Designing a minibinder against a bacterial FlgD/Vpr Ig-like domain-containing protein

Target sequence: MQCQTPTGAPLPPQAKADYRVQAFPNPFNPATEIRLSLPAAGPISLRVVDIAGRLQRVLVDGTRYPAGESRLSWDGRDGSGRQLPSGRYFLVLEAGGQRLAGSAVLLK

Starting binder sequence: DNNHPDDADHTLLAEFYIVVPEAGEIKDVKEADRVMDEALPVFLRRARNAPLAVYDNMIQMLENSSLPNRERFIARVRAARDARAARLAQ

Predicted starting complex, target first:
């Protein structure tokens, strides 16, 4: 409820500044490393979506991750194992009541 | 066709990608407009020196959104894009 307040504060500085999701390399082909930073341990959701918001892949669905840095790979494939086309994708992280994204560009 | 966005540009686009659909989920159109009117100038200031592709991606996200008044926000981003393009032509 509080983290969904639309009034004037899209970015609580401390909470969002402590969470990160990034892809390295970026742009990438065919695979990238997703680097997560979490200020506290807890369950996370990590999904790949396209620019229109369509779900392409679920990378993590409720699994507990530790505080600090974690890394996982993404091979540029959707949930059916098909290679995605070149384009911009978003790595959507939900953790600790926060929702944020990293941007990743696939260039084949 | 352009310089690839840097880390700050990726961060900006990822944040915009979150803000736009969240605003589109607000049922009260006036409240959704208020959220966007507050947020959009901040994003445009951050994108002031970004590659044109950043503006194009922002426009695409707005076009794909469910915001009822998205055309007004698109027009503002397009105007900022045109201003950026003019500066690049210098």
């Amino acid at each position: 409820m509080q983290c969904q307040t639309p009034t004037g504060a899209p970015l609580p500085p401390q909470a969002k500044a402590d969470y990160r999701v990034q892809a390295f390399p970026n742009p990438f082909n065919p695979a990238t490393e997703i680097r997560l930073s979490l200020p506290a341990a807890g369950p996370i959701s990590l999904r790949v979506v396209d620019i229109a918001g369509r779900l392409q892949r679920v990378l993590v669905d409720g699994t507990r991750y530790p505080a600090g840095e974690s890394r996982l790979s993404w091979d540029g494939r959707d949930g059916s194992g098909r290679q995605l086309p070149s384009g911009r994708y978003f790595l959507v992280l939900e953790a600790g009541g926060q929702r944020l994204a990293g941007s990743a560009v696939l260039l084949k | 066709d352009n310089n690839h966005p840097d880390d700050a540009d990726h961060t900006l686009l990822a944040e915009f990608y979150i803000v736009v659909p969240e605003a589109g989920e607000i049922k009260d159109v006036k409240e959704a407009d208020r959220v966007m009117d507050e947020a959009l100038p901040v994003f445009l200031r951050r994108a002031r020196n970004a590659p044109l592709a950043v503006y194009d991606n922002m426009i695409q996200m707005l076009e794909n959104s469910s915001l009822p008044n998205r055309e007004r926000f698109i027009a503002r981003v397009r105007a900022a894009r045109d201003a950026r393009a003019a500066r690049l032509a210098q």

All structures and effects here are computed predictions about the interface, not measurements.

1. Problem: On the target, binder His10 hydrogen-bonds to Asn26 and Arg88 and touches Ser103, Tyr17 meets Val49, Gly53 and Phe90, and Asn57 touches Ile51 and hydrogen-bonds to Arg88. Should H10Q, Y17F and N57T go into affinity maturation? Solution: Yes; predicted binding improves greatly, and this design becomes the parent sequence. The binder shifts: Gln10 hydrogen-bonds to Arg88 and Ser103, Phe17 meets Val49, Ile51 and Phe90, and Thr57 only grazes Ile51 and Arg88. Losing the tyrosine hydroxyl may suit that hydrophobic patch, but no single mutation can be credited.

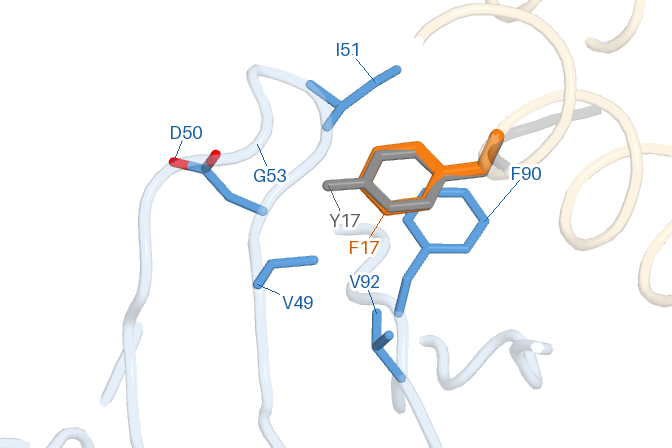
Y17F near target Val49, Ile51, Gly53 and Phe90, with the old side chain gray, the new one orange and target residues blue. Each close-up shows one of several predicted models, with close polar atoms joined by dashes; the text goes by what most predictions agree on, which may be fewer bonds.

2. Problem: Binder Gln60 rests against target Ile51. With Q60M, is the binder predicted to be less sticky? Solution: Yes, less sticky, so the parent sequence stays. Met60 still touches Ile51, while binder Gln10 trades its hydrogen bonds with target Arg88 and Ser103 for one with Asn26. That exchange may explain the loss.

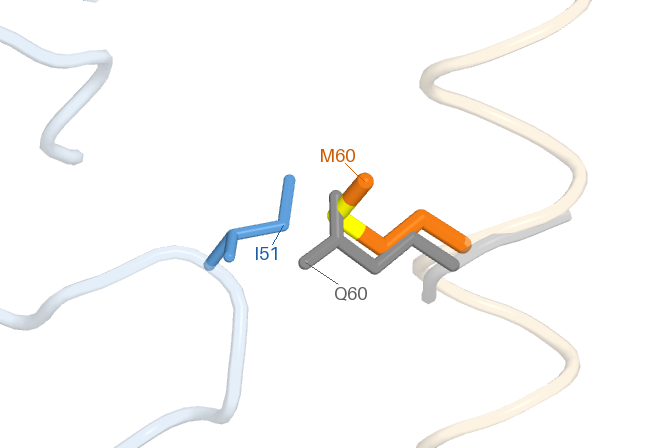
Q60M beside target Ile51.

3. Problem: Binder Ile18 lies on target Arg99, Leu100 and Ala101, while Pro5 and Val29 make no lasting contact. Is predicted binding lower or higher after P5L, I18F and V29T? Solution: Much lower, and none is kept. Phe18 additionally reaches target Val92, Leu5 brushes Arg88, and Thr29 stays clear. Binder Gln10 again swaps Arg88 and Ser103 hydrogen bonds for Asn26, and Ala14 loses target Gly102. The bulky ring may unseat the first helix, though it is not tested alone.

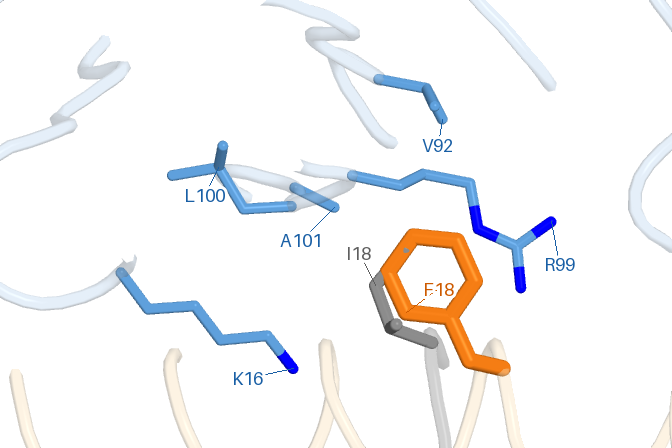
I18F with target Val92, Arg99, Leu100 and Ala101.

4. Problem: Binder Gln60 contacts target Ile51. Does Q60E belong in affinity maturation? Solution: It is optional; predicted binding seems unaffected, and the parent sequence stands. Glu60 keeps the contact, probably because it has nearly the same shape and its charge can face water.

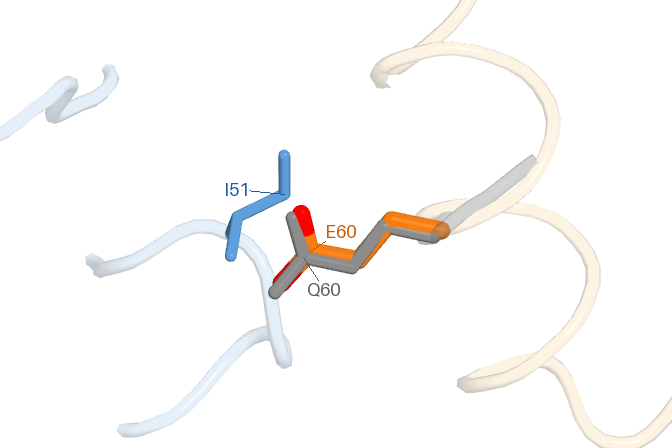
Q60E beside target Ile51.

5. Problem: Binder Gln10 hydrogen-bonds to target Arg88 and Ser103. Does Q10K make the modelled binder less sticky? Solution: Yes, far less, and it is discarded. No reliable bound arrangement emerges. Lysine cannot accept a hydrogen bond from Arg88 and brings a like charge near it, which plausibly explains the loss.

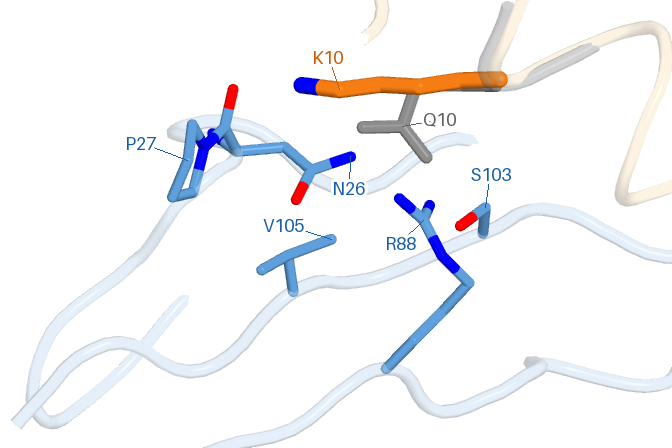
Q10K superposed on the parent complex, near target Asn26, Arg88 and Ser103.

6. Problem: Binder Gln60 leans on target Ile51. Does predicted binding fall or rise after Q60I? Solution: It falls sharply, so Gln60 stays. The binder cannot be placed with confidence, leaving no contacts to interpret. Since methionine also loses and glutamate is tolerated, this position seems to prefer a polar side chain despite its hydrophobic neighbor.

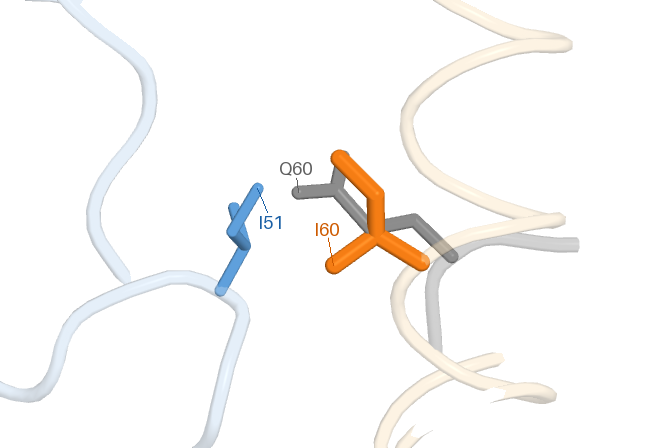
Q60I beside target Ile51.

7. Problem: Binder Gln10 bonds to target Arg88 and Ser103, Leu13 rests on Arg88, and Gln60 touches Ile51. Should Q10I, L13V and Q60M advance? Solution: No; they seem to undermine predicted binding severely. The docking becomes uncertain. Isoleucine cannot make glutamine's hydrogen bonds, valine shortens the reach toward Arg88, and Q60M is already unfavorable alone, so all three may contribute.

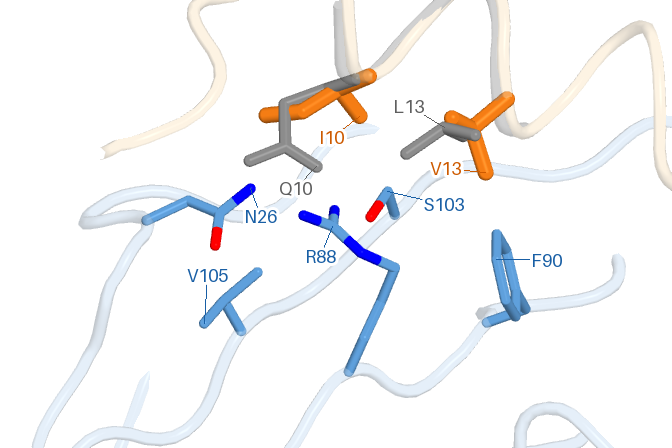
Q10I and L13V superposed on the parent complex, near target Arg88, Phe90 and Ser103.

8. Problem: Binder Gln10 bonds to target Arg88 and Ser103, and Thr57 grazes Ile51 and Arg88. Binder Glu25 forms a salt bridge with target Arg99, which Glu22 brushes. With Q10L, E22K, E25R and T57S, is less stickiness expected? Solution: Yes, much less, and the set is dropped. No dependable complex is predicted. Leucine removes the hydrogen bonds at position 10, and two new positive charges may repel Arg99, but these effects cannot be separated.

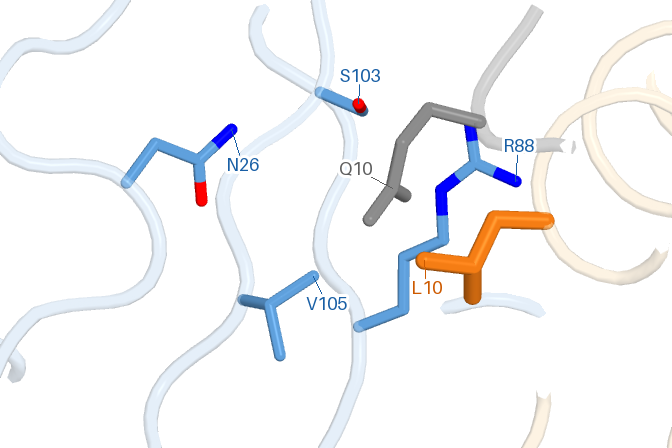
Q10L near target Asn26, Arg88, Ser103 and Val105.

9. Problem: Binder Leu13 touches target Arg88, Glu22 skims Arg99, and Glu25 pairs with that same arginine. Is predicted binding lower or higher after L13I, E22N and E25D? Solution: Far lower, so the parent sequence remains. The binder's placement is again unreliable, and the cause is unclear. One possibility is that isoleucine, asparagine and aspartate each support a helix less well than the residues they replace.

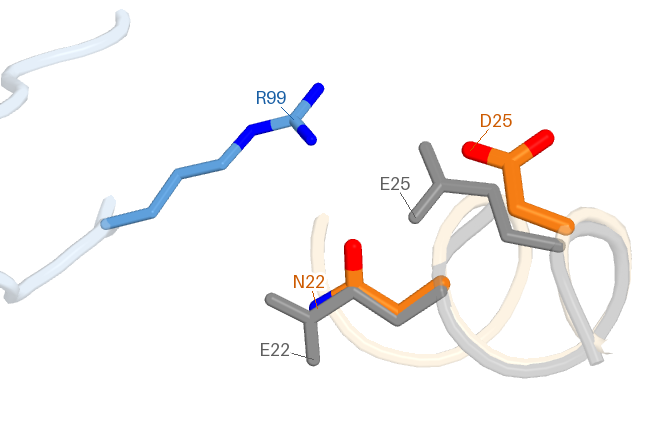
E22N and E25D superposed on the parent complex, near target Arg99.

10. Problem: Pro21, in the binder's first helix, has no stable contact with the target. Should P21M go into affinity maturation? Solution: Yes; it seems to boost predicted binding greatly and joins the parent sequence. Met21 makes no stable contact either, so contacts do not explain the gain. Proline lacks a backbone hydrogen-bond donor, and replacing it may steady the helix carrying Gln10, Phe17 and Ile18.

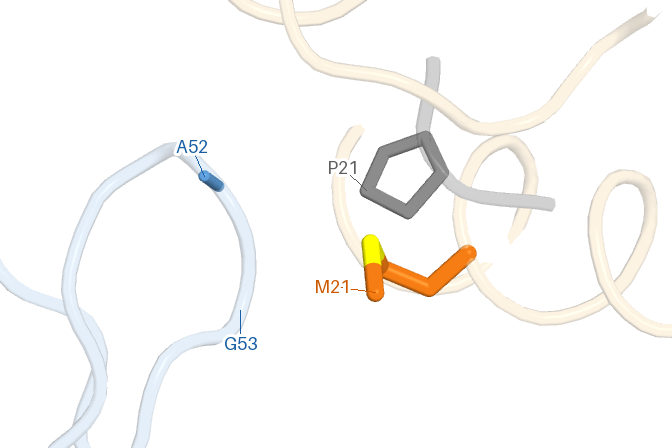
P21M with target Ala52 and Gly53.

11. Problem: Binder Pro5 sits in a loop with no lasting target contact. Does P5M leave the modelled binder less sticky? Solution: No, it becomes stickier, and the mutation is carried forward. Met5 only brushes target Arg88, which is little to explain the gain. A more flexible loop may also help.

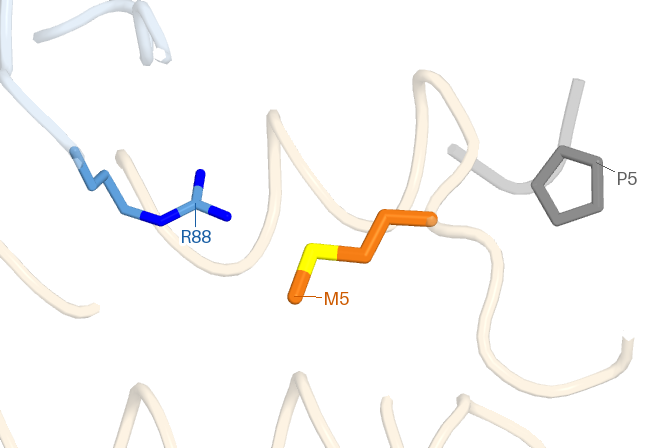
P5M near target Arg88, with the old binder superposed on the new complex.

12. Problem: In the binder's third helix, Gln60 touches target Ile51, Met61 touches Ile51 and Phe90, and Asn64 touches Ala52; Gly24, in the first helix, has no steady partner. Is predicted binding lower or higher after G24A, Q60E, M61I and N64K? Solution: Higher, and all four enter the parent sequence. Glu60 and Ile61 preserve their predecessors' contacts, Lys64 adds Ile51 to Ala52, and binder Thr57 settles against target Arg88. Closer packing and a helix stiffened by alanine are plausible reasons. Q60E is neutral alone earlier, and the others are not isolated.

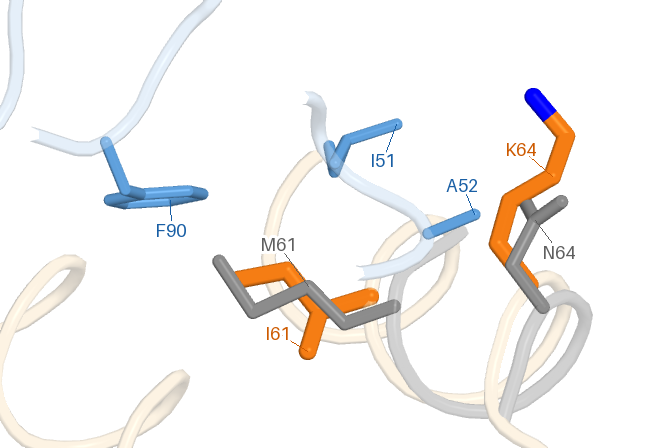
M61I and N64K with target Ile51, Ala52 and Phe90.

13. Problem: Binder Ala14 fits against target Phe90, Ala101 and Gly102, Glu60 meets Ile51, and Ile61 meets Ile51 and Phe90. Should A14I, E60D and I61F advance? Solution: No; predicted binding suffers greatly. The binder docks differently, with Ile14 on target Cys3, Arg99, Leu100 and Ala101, and Asp60 and Phe61 just grazing Pro6. Added bulk at position 14 or 61 may prevent the original fit.

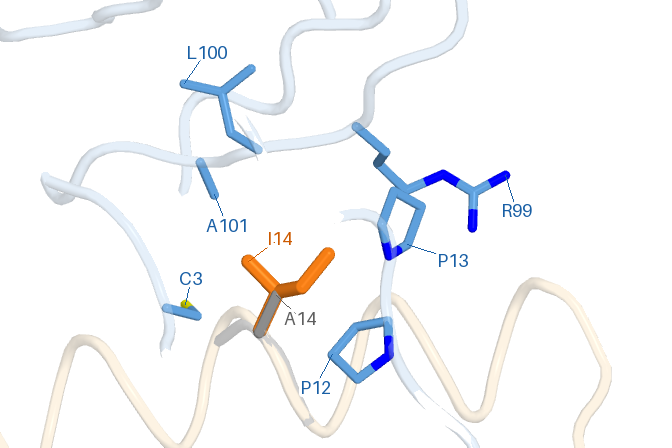
A14I near target Cys3, Arg99, Leu100 and Ala101, with the old binder superposed on the new complex.

14. Problem: Binder Glu25 makes a salt bridge with target Arg99. With E25S, is the binder predicted to lose stickiness? Solution: No, it is about equally sticky, and the parent sequence keeps Glu25. Ser25 has no steady target contact, so the bridge appears dispensable, perhaps because water competes well for exposed charges.

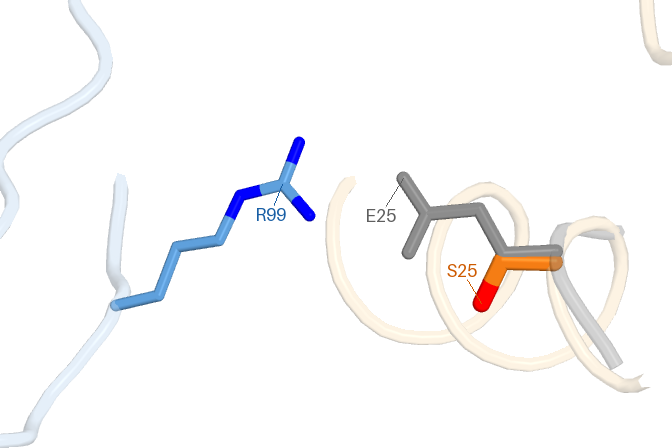
E25S near target Arg99.

15. Problem: Binder Ala14 meets target Phe90, Ala101 and Gly102, Phe17 covers Val49, Ile51, Gly53 and Phe90, and Glu25 pairs with Arg99. Is predicted binding lower or higher after A14L, F17M and E25G? Solution: Much lower, and none is retained. The binder shifts, Leu14 meets Phe90, Val92 and Ala101, Met17 keeps only Gly53, and Gly25 loses the bridge. Binder Gln10 and Leu13 gain contacts, but Gln10 loses its bond to target Arg88, and Ile18 leaves Leu100 and Ala101. Crowding at 14 and loss of the ring at 17 are likely contributors.

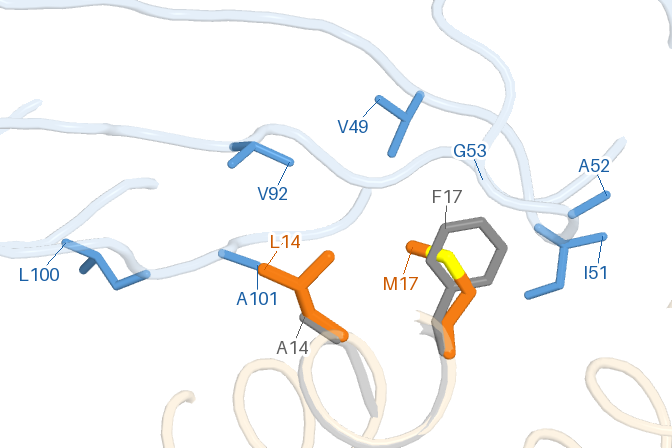
F17M and A14L near target Val49, Ile51, Gly53, Val92 and Ala101, with the old binder superposed on the new complex.

16. Problem: Binder Glu60 lies against target Ile51. Should E60D go into affinity maturation? Solution: It is optional; predicted binding is essentially unchanged, and Glu60 stays. Asp60 still touches Ile51, suggesting that polarity matters more than length here. It also makes E60D an unlikely sole cause of the loss in design 13.

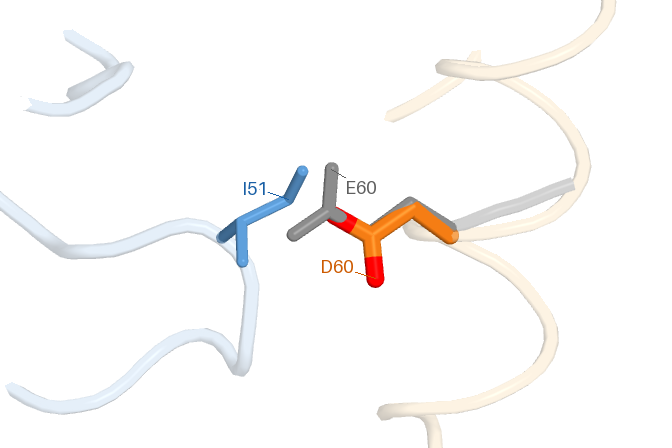
E60D beside target Ile51.

17. Problem: Binder Ala14 sits against target Phe90, Ala101 and Gly102. Does A14F make the modelled binder less sticky? Solution: Yes, far less, so alanine stays. Phe14 reaches Phe90, Val92, Arg99, Leu100 and Ala101, but the binder shifts. Binder Asp7 gains a salt bridge to target Arg20, Thr57 a hydrogen bond to Arg88, and Gln10 one to the Ser103 backbone; however, Gln10 loses Arg88 and Ile18 loses Leu100. As the isoleucine and leucine designs also suggest, the helix seems to need a small residue here to lie close to the target's strands.

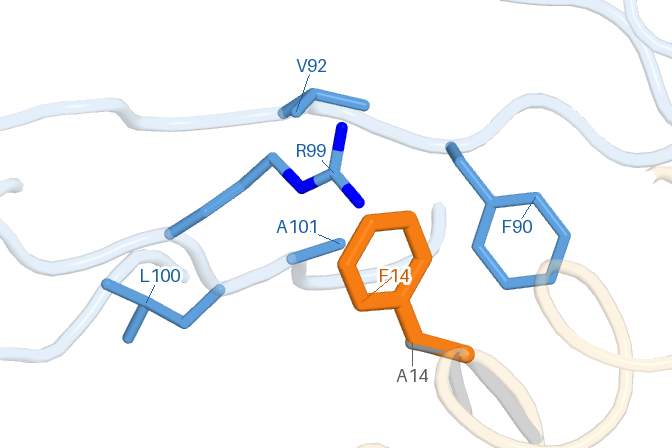
A14F near target Phe90, Val92, Arg99, Leu100 and Ala101, with the old binder superposed on the new complex.

The best overall is design 12, which carries P5M, H10Q, Y17F, P21M, G24A, N57T, Q60E, M61I and N64K. Its interface is modelled with confidence, and its predicted binding far exceeds that of the starting binder.

Final binder sequence: DNNHMDDADQTLLAEFFIVVMEAAEIKDVKEADRVMDEALPVFLRRARNAPLAVYDTMIEILEKSSLPNRERFIARVRAARDARAARLAQ

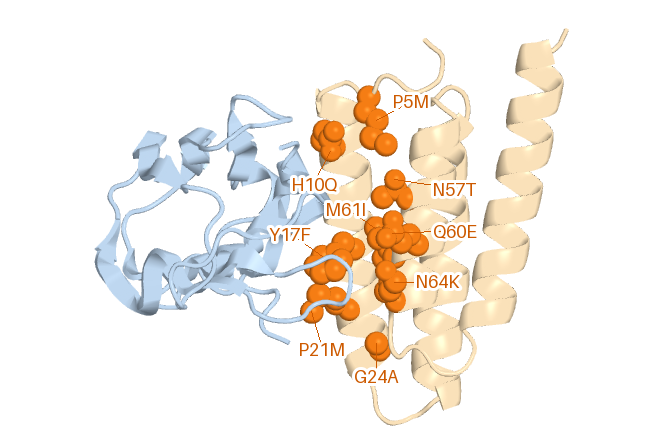
The final complex, with the target pale blue, the binder pale orange and side chains that differ from the start shown as orange spheres.

Against this target, the predictions favor a first helix with glutamine at 10 to hydrogen-bond with target Arg88 and Ser103, and a small alanine at 14 against Phe90, Ala101 and Gly102. They favor phenylalanine at 17 over target Val49, Ile51, Gly53 and Phe90, and isoleucine at 18 along Arg99 to Ala101. In the third helix, Thr57 meets target Arg88, while Ile61, Lys64 and a polar residue at 60 gather around Ile51. Methionine is preferred to proline at binder positions 21 and 5, and the Glu25 salt bridge looks optional. The predictions argue against lysine at 10, bulk at 14 and hydrophobic residues at 60, and, less certainly because they appear only in combinations, against hydrophobic residues at 10 and aromatic rings at 18 or 61.